# Designing a minibinder against peroxisomal trans-2-enoyl-CoA reductase

How does one small protein satisfy both a beta strand and the helices beside it? That is the problem posed by this site on a bacterial protein annotated as peroxisomal trans-2-enoyl-CoA reductase. The strand offers backbone hydrogen bonds, which demand precise geometry, while the helices present a mixture of greasy and polar side chains.

Target sequence: MGITKNAAAEYGPQGLRINSVGPGYIMTPLLTNSLGPDVLEMLRGKHPLGRLGQPTEVAHLVCFLLSEEASFITGGYYLIDGGYTTV

Starting binder, 63 residues: SNPNASITVIVEDLRDERGRPFVRITVIKVRDGRVQIVIVPFPPEDAGDVLREFLPELRRFLQ

Co-folded model of the target and the binder:
């Protein structure tokens, strides 16, 4: 995260935009196989959105940050965790 | 989309400050001399499944 801010500051004048994304718990087969159903349900309940994230949801944020619609966004860190860390 | 744009994806097996493994995925887009970079860490057990479902969406979105 600190590396991202330093690179954005140093190379911004040369047209570099650089950002970091922090995914939360993502629904994957390995996660569901590692957790029993009671633990998985408790984990879902720790999210204000009531669910884990999908890989495509992370992909959409990454693609936005790479797009020209994010032209003023650089040096940032962006949580995508369904609100898990707010509690 | 710009047919001269390029996308590079870098996957790194790393360890955090406590020695726990993680995977860092770096996506680099270059278009008309401009560079955009997004960096995303994952647990190692997630990385293969994420890449399998994730990369096709990146390619579609950035065309």

All structures and binding outcomes here come from computation, and none has been measured.

In the starting model, the binder's third strand pairs with the target's strand from R17 to V21. The binder's second strand reaches target V62 and L66, and its helix lies across target T28 to L30 and P55 to C63. Each design below is made from, and compared with, the best one so far, called the baseline.

1. Quick sanity check on F54H: gain, loss, or wash? Prediction: Loss. F54, in the binder's helix, rests against target A59 and V62. With histidine there, the model cannot place the binder reliably. A polar ring probably makes a poor partner for these hydrocarbon side chains, which offer its nitrogens no hydrogen bonds.

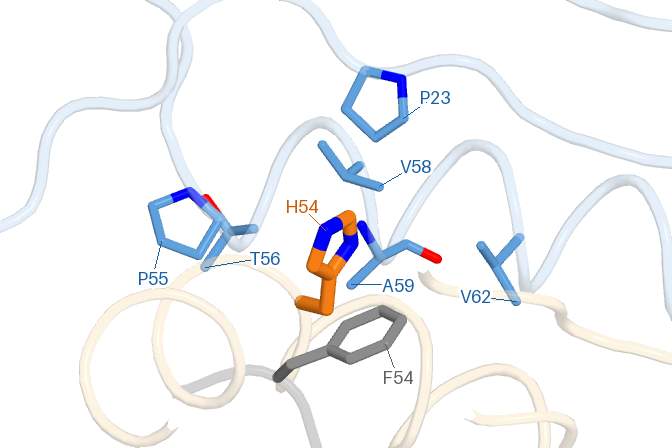
F54H laid onto the earlier pose near target V58, A59 and V62, with the old side chain gray, the new one orange and target residues blue. Dashes in these pictures mark polar contacts in a single prediction; the text counts only contacts that most of the models share.

2. Is the D46P design expected to keep, gain or lose binding? Prediction: Likely to lose binding. Binder D46 hydrogen-bonds to target T28, while the proline design has no dependable bound structure to inspect. Proline lacks a backbone NH and restricts the chain's geometry, so it may distort this early part of the binder's helix.

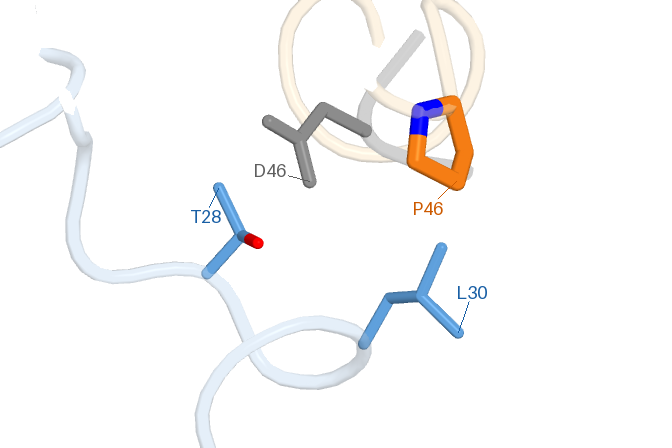
D46P beside target T28 and L30.

3. Would you expect I39P with F61M to loosen the binder's hold? Prediction: Yes, it loosens. In the baseline, strand residue I39 touches target I18 and makes backbone hydrogen bonds with target N19 and V21, while helix residue F61 meets target C63. The double mutant finds no convincing placement. Proline disrupting the strand pairing is a natural suspect, but the two mutations cannot be judged separately.

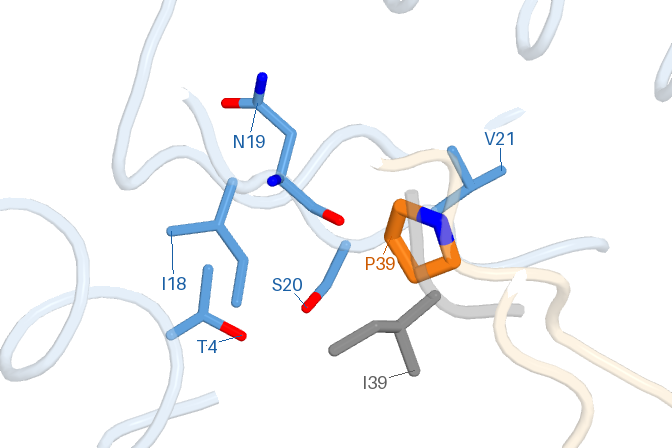
I39P laid onto the earlier pose, near target I18, N19, S20 and V21.

4. Quick check on D46M: gain, loss, or wash? Prediction: Gain. This helix position trades its hydrogen bond to target T28 for packing against target Y25, I26 and T28. Methionine's long, flexible, nonpolar side chain seems to suit that stretch well enough to outweigh the loss of a salt bridge between binder R34 and target E68. D46M joins the baseline.

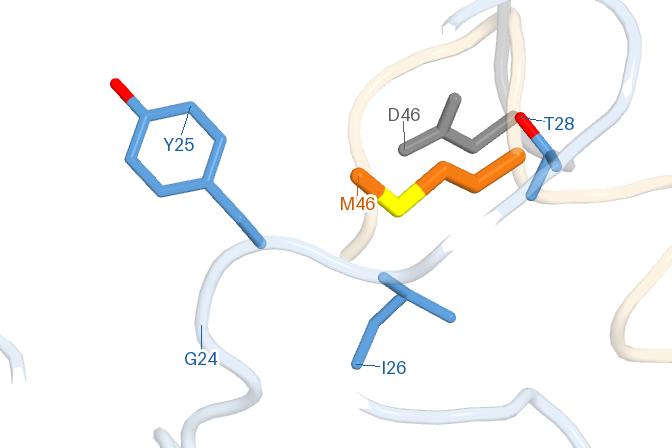
D46M with target G24, Y25, I26 and T28.

5. Should we expect F42R to keep, gain or lose binding? Prediction: Likely to lose binding. F42, on the binder's third strand, lies against target P23 and V58. Arginine finds no lasting partner, and the binder sits differently on the target. Burying a charge against this nonpolar patch is probably too costly.

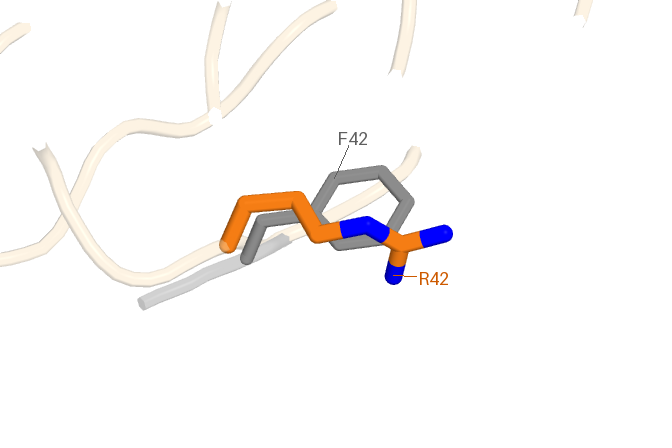
F42R, with the old binder laid onto the new pose and no target residue in view.

6. Would Q36L together with E45F loosen the hold? Prediction: No, it tightens. On the strand, leucine keeps glutamine's contacts with target R17 and L66. In the helix, position 45 moves from target L30 to G24 and Y25. Elsewhere, binder R34 regains its salt bridge and binder D49 hydrogen-bonds to target T28, while binder K29 loses its hydrogen bond to the backbone of target L66. Extra nonpolar surface may explain the gain, though neither mutation can claim it alone. Both are carried forward.

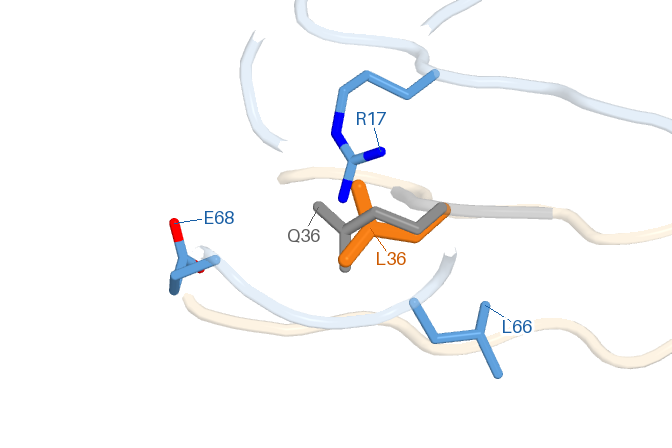
Q36L among target R17, L66 and E68.

7. Quick sanity check on V27I: gain, loss, or wash? Prediction: Loss. Either side chain touches target L66 from the binder's second strand, so the local contact does not explain the result. The extra carbon may nudge the helix: binder D49 and E53 let go of target T28 and binder F61 leaves target A59, although binder F54 reaches target V62.

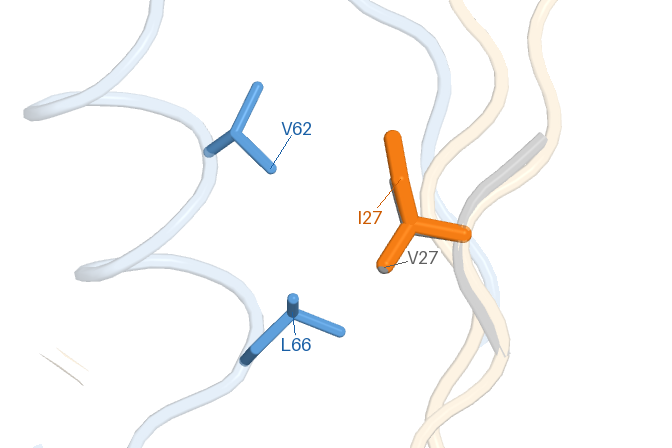
V27I next to target V62 and L66.

8. Is V35E expected to keep, gain or lose binding? Prediction: Likely to lose binding. This strand position retains its backbone hydrogen bond with target R17 but stops touching target L16, and the helix gives up the same contacts as in design 7. A negatively charged carboxylate may be particularly ill suited to the spot beside that leucine.

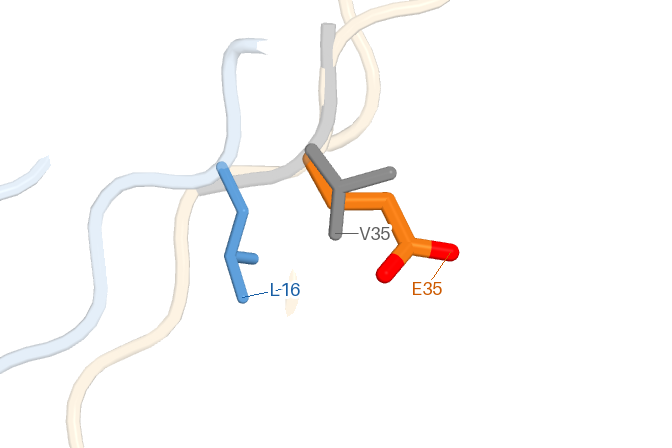
V35E beside target L16.

9. Would you expect F42Y to loosen the hold? Prediction: Yes, it loosens greatly. Tyrosine still meets target P23, as phenylalanine does. Farther along the strand, binder V35 loses its backbone hydrogen bond with target R17, while binder L62 picks up target L66. The added hydroxyl may be hard to accommodate and so disturb the strand pairing, though the contacts only partly explain so large a drop.

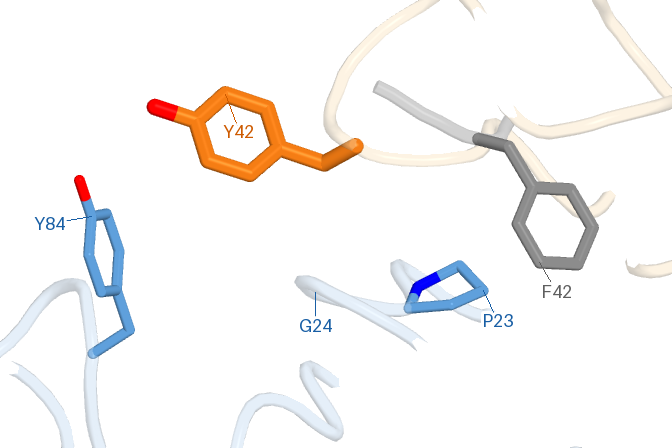
F42Y near target P23, G24 and Y84, with the old binder laid onto the new pose.

10. Quick check on V38N: gain, loss, or wash? Prediction: A large loss. From the middle of the pairing strand, V38 nestles among target V62, L65 and L66. With asparagine, the model settles on no trustworthy arrangement. An amide here would presumably shed its water and get little back from the surrounding hydrocarbon.

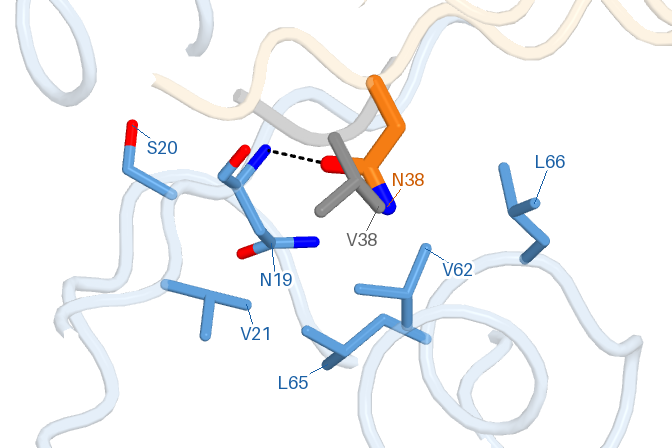
V38N with target N19, V21, V62, L65 and L66.

11. Should the I37R design keep, gain or lose binding? Prediction: Likely to lose a great deal. Binder I37 does double duty, with its side chain against target L16 and I18 and its backbone bonded to target R17 and N19. Arginine holds none of these steadily, and the binder shifts position. A long, charged side chain appears incompatible with this greasy stretch of the pairing.

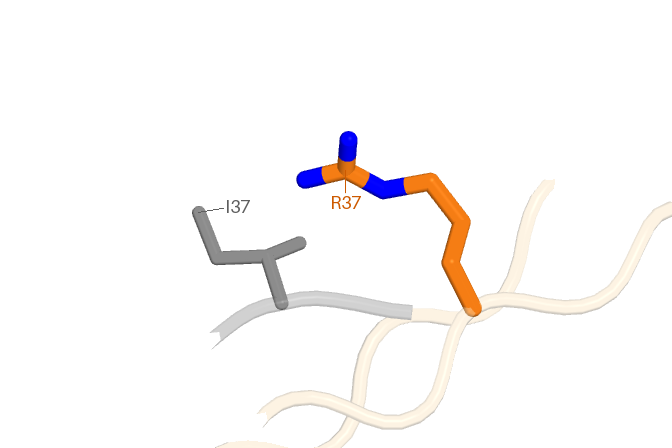
I37R, with the old binder laid onto the new pose and no target residue in view.

12. Would F42M loosen the binder's hold? Prediction: No, it tightens. Methionine only grazes target P23, but binder K29 recovers its hydrogen bond to target L66, and binder F45 and F54 reach target L30 and V62, respectively. Binder D49 and E53 lose touch with target T28. A flexible, nonpolar side chain may let the rest of the interface settle better than a rigid ring does. F42M enters the baseline.

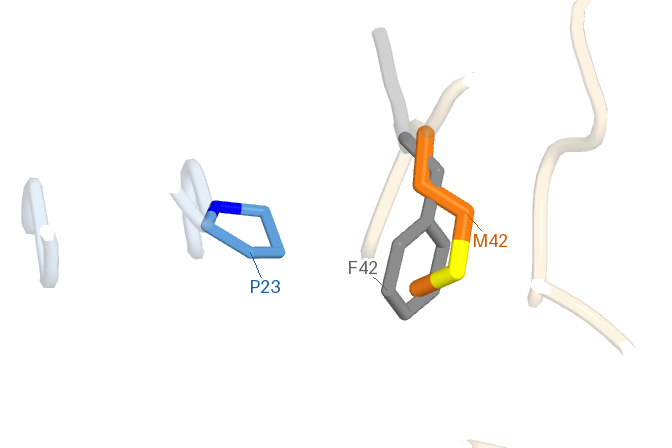
F42M beside target P23.

13. Quick sanity check on M42Y with E57M: gain, loss, or wash? Prediction: A large loss. Tyrosine makes fuller contact with target P23, while binder F45 leaves target L30. Helix position 57 gives up target A59 and a hydrogen bond to target H60, turning to target P55 and T56. Design 9 makes tyrosine the likelier cause, but E57M is never tested alone.

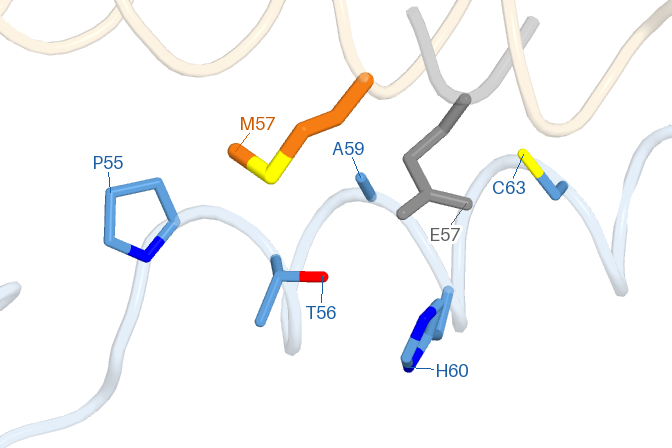
E57M near target P55, T56, A59 and H60.

14. Is V35R with L36S expected to keep, gain or lose binding? Prediction: Likely to keep it. Arginine preserves the backbone bond to target R17 but drops the contact with target L16. Serine still touches target R17 and L66 and adds a hydrogen bond to the latter's backbone. These strand mutations may offset each other, or both may be mild. Either way, losing target L16 at position 35 need not always carry a net penalty. Neither mutation is kept.

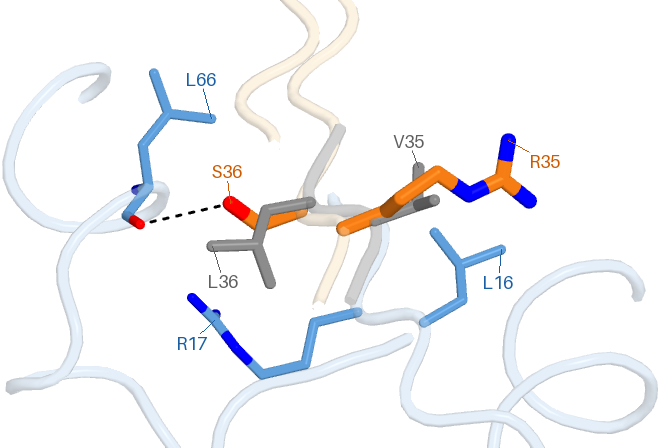
V35R and L36S with target L16, R17 and L66.

15. Would you expect V38T to loosen the hold? Prediction: Yes, and by a lot. Threonine has nearly valine's shape and still touches target V62 and L66, but the contact with target L65 disappears. Since the mutation merely swaps a methyl for a hydroxyl, this result and V38N together suggest that the pocket rejects polarity even when the size fits.

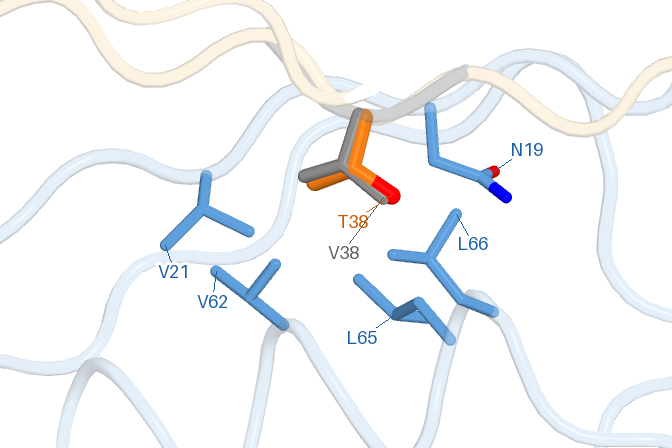
V38T among target N19, V21, V62, L65 and L66.

16. Quick check on F54L: gain, loss, or wash? Prediction: Gain. Leucine stays against target A59 and V62, while binder V50 takes over the contact with target V58. The backbone of binder I39 gains a hydrogen bond to target S20, although binder E57 loses its bond to target H60. A smaller side chain that, unlike histidine, remains nonpolar may seat the helix more comfortably. F54L joins the baseline.

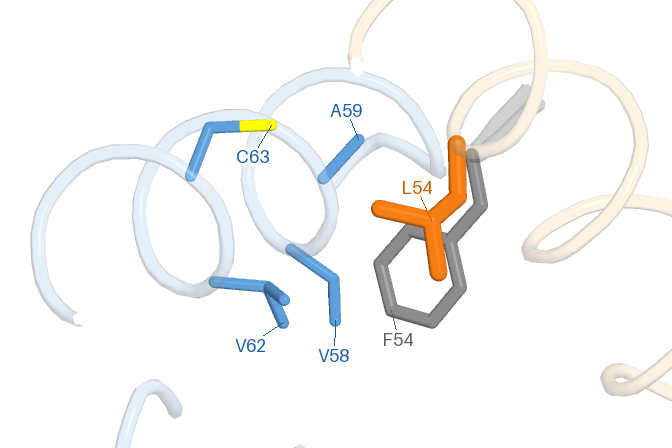
F54L with target V58, A59, V62 and C63.

17. Should we expect P41S to keep, gain or lose binding? Prediction: Likely to keep it. Proline and serine both merely brush target V21 and P23, which suggests that this strand position contributes little directly. Binder I39 loses its contacts with target I18 and S20, and binder M46 leaves target P23, at no clear predicted cost. The baseline retains proline.

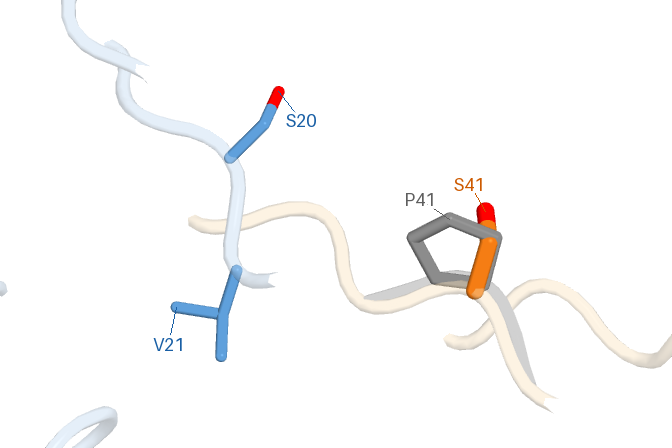
P41S beside target S20 and V21.

18. Would you expect K29Y to loosen the hold? Prediction: No, it is about unchanged. On the binder's second strand, tyrosine leans on target L66 as lysine does, but without the hydrogen bond to its backbone. That bond may be worth little, or the ring may compensate for it. Lysine stays.

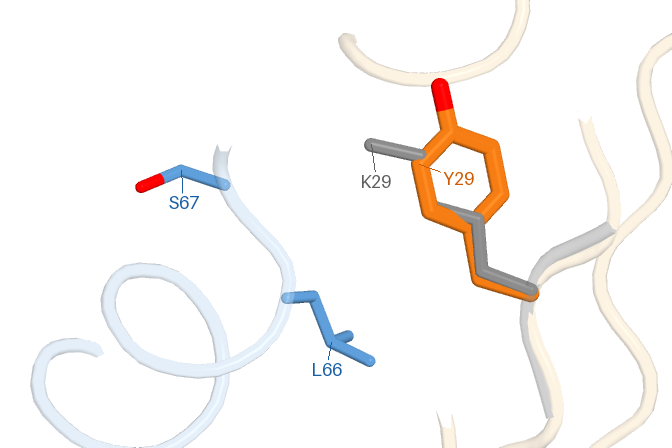
K29Y near target L66 and S67.

The best design overall is design 16, which carries Q36L, F42M, E45F, D46M and F54L. It is predicted to bind far better than the start, and its interface is modelled with confidence.

Final binder sequence: SNPNASITVIVEDLRDERGRPFVRITVIKVRDGRVLIVIVPMPPFMAGDVLRELLPELRRFLQ

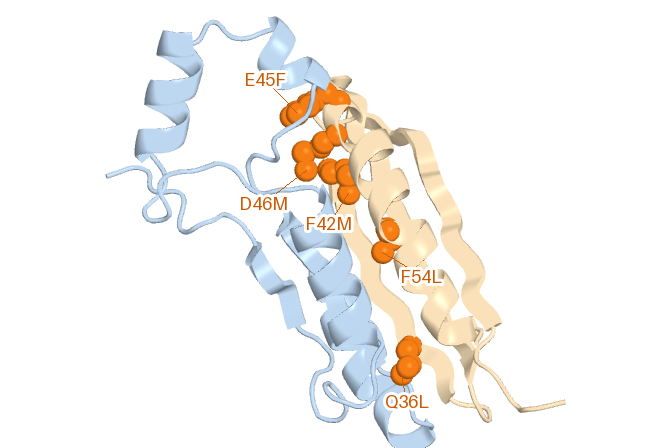
The whole final complex, with the target pale blue, the binder pale orange and the side chains that differ from the start as orange spheres.

So what does this target want? The predictions favor a binder strand that pairs with target R17, N19 and V21 through the backbones of positions 35, 37 and 39. Nonpolar side chains anchor it, above all binder I37 against target L16 and I18, and binder V38 among target V62, L65 and L66.

Around that strand, they favor flexible or modestly sized nonpolar residues: methionine at binder position 42 by target P23, methionine at 46 by target I26, and leucine at 54 against target A59 and V62. Binder L36 and F45 are favored as a pair, while positions 29 and 41 tolerate the substitutions tried.

The predictions argue most strongly against a polar residue at binder position 38, arginine at 37 and tyrosine at 42. They also disfavor arginine at 42, histidine at 54, glutamate at 35, isoleucine at 27, and proline at 46 and probably at 39.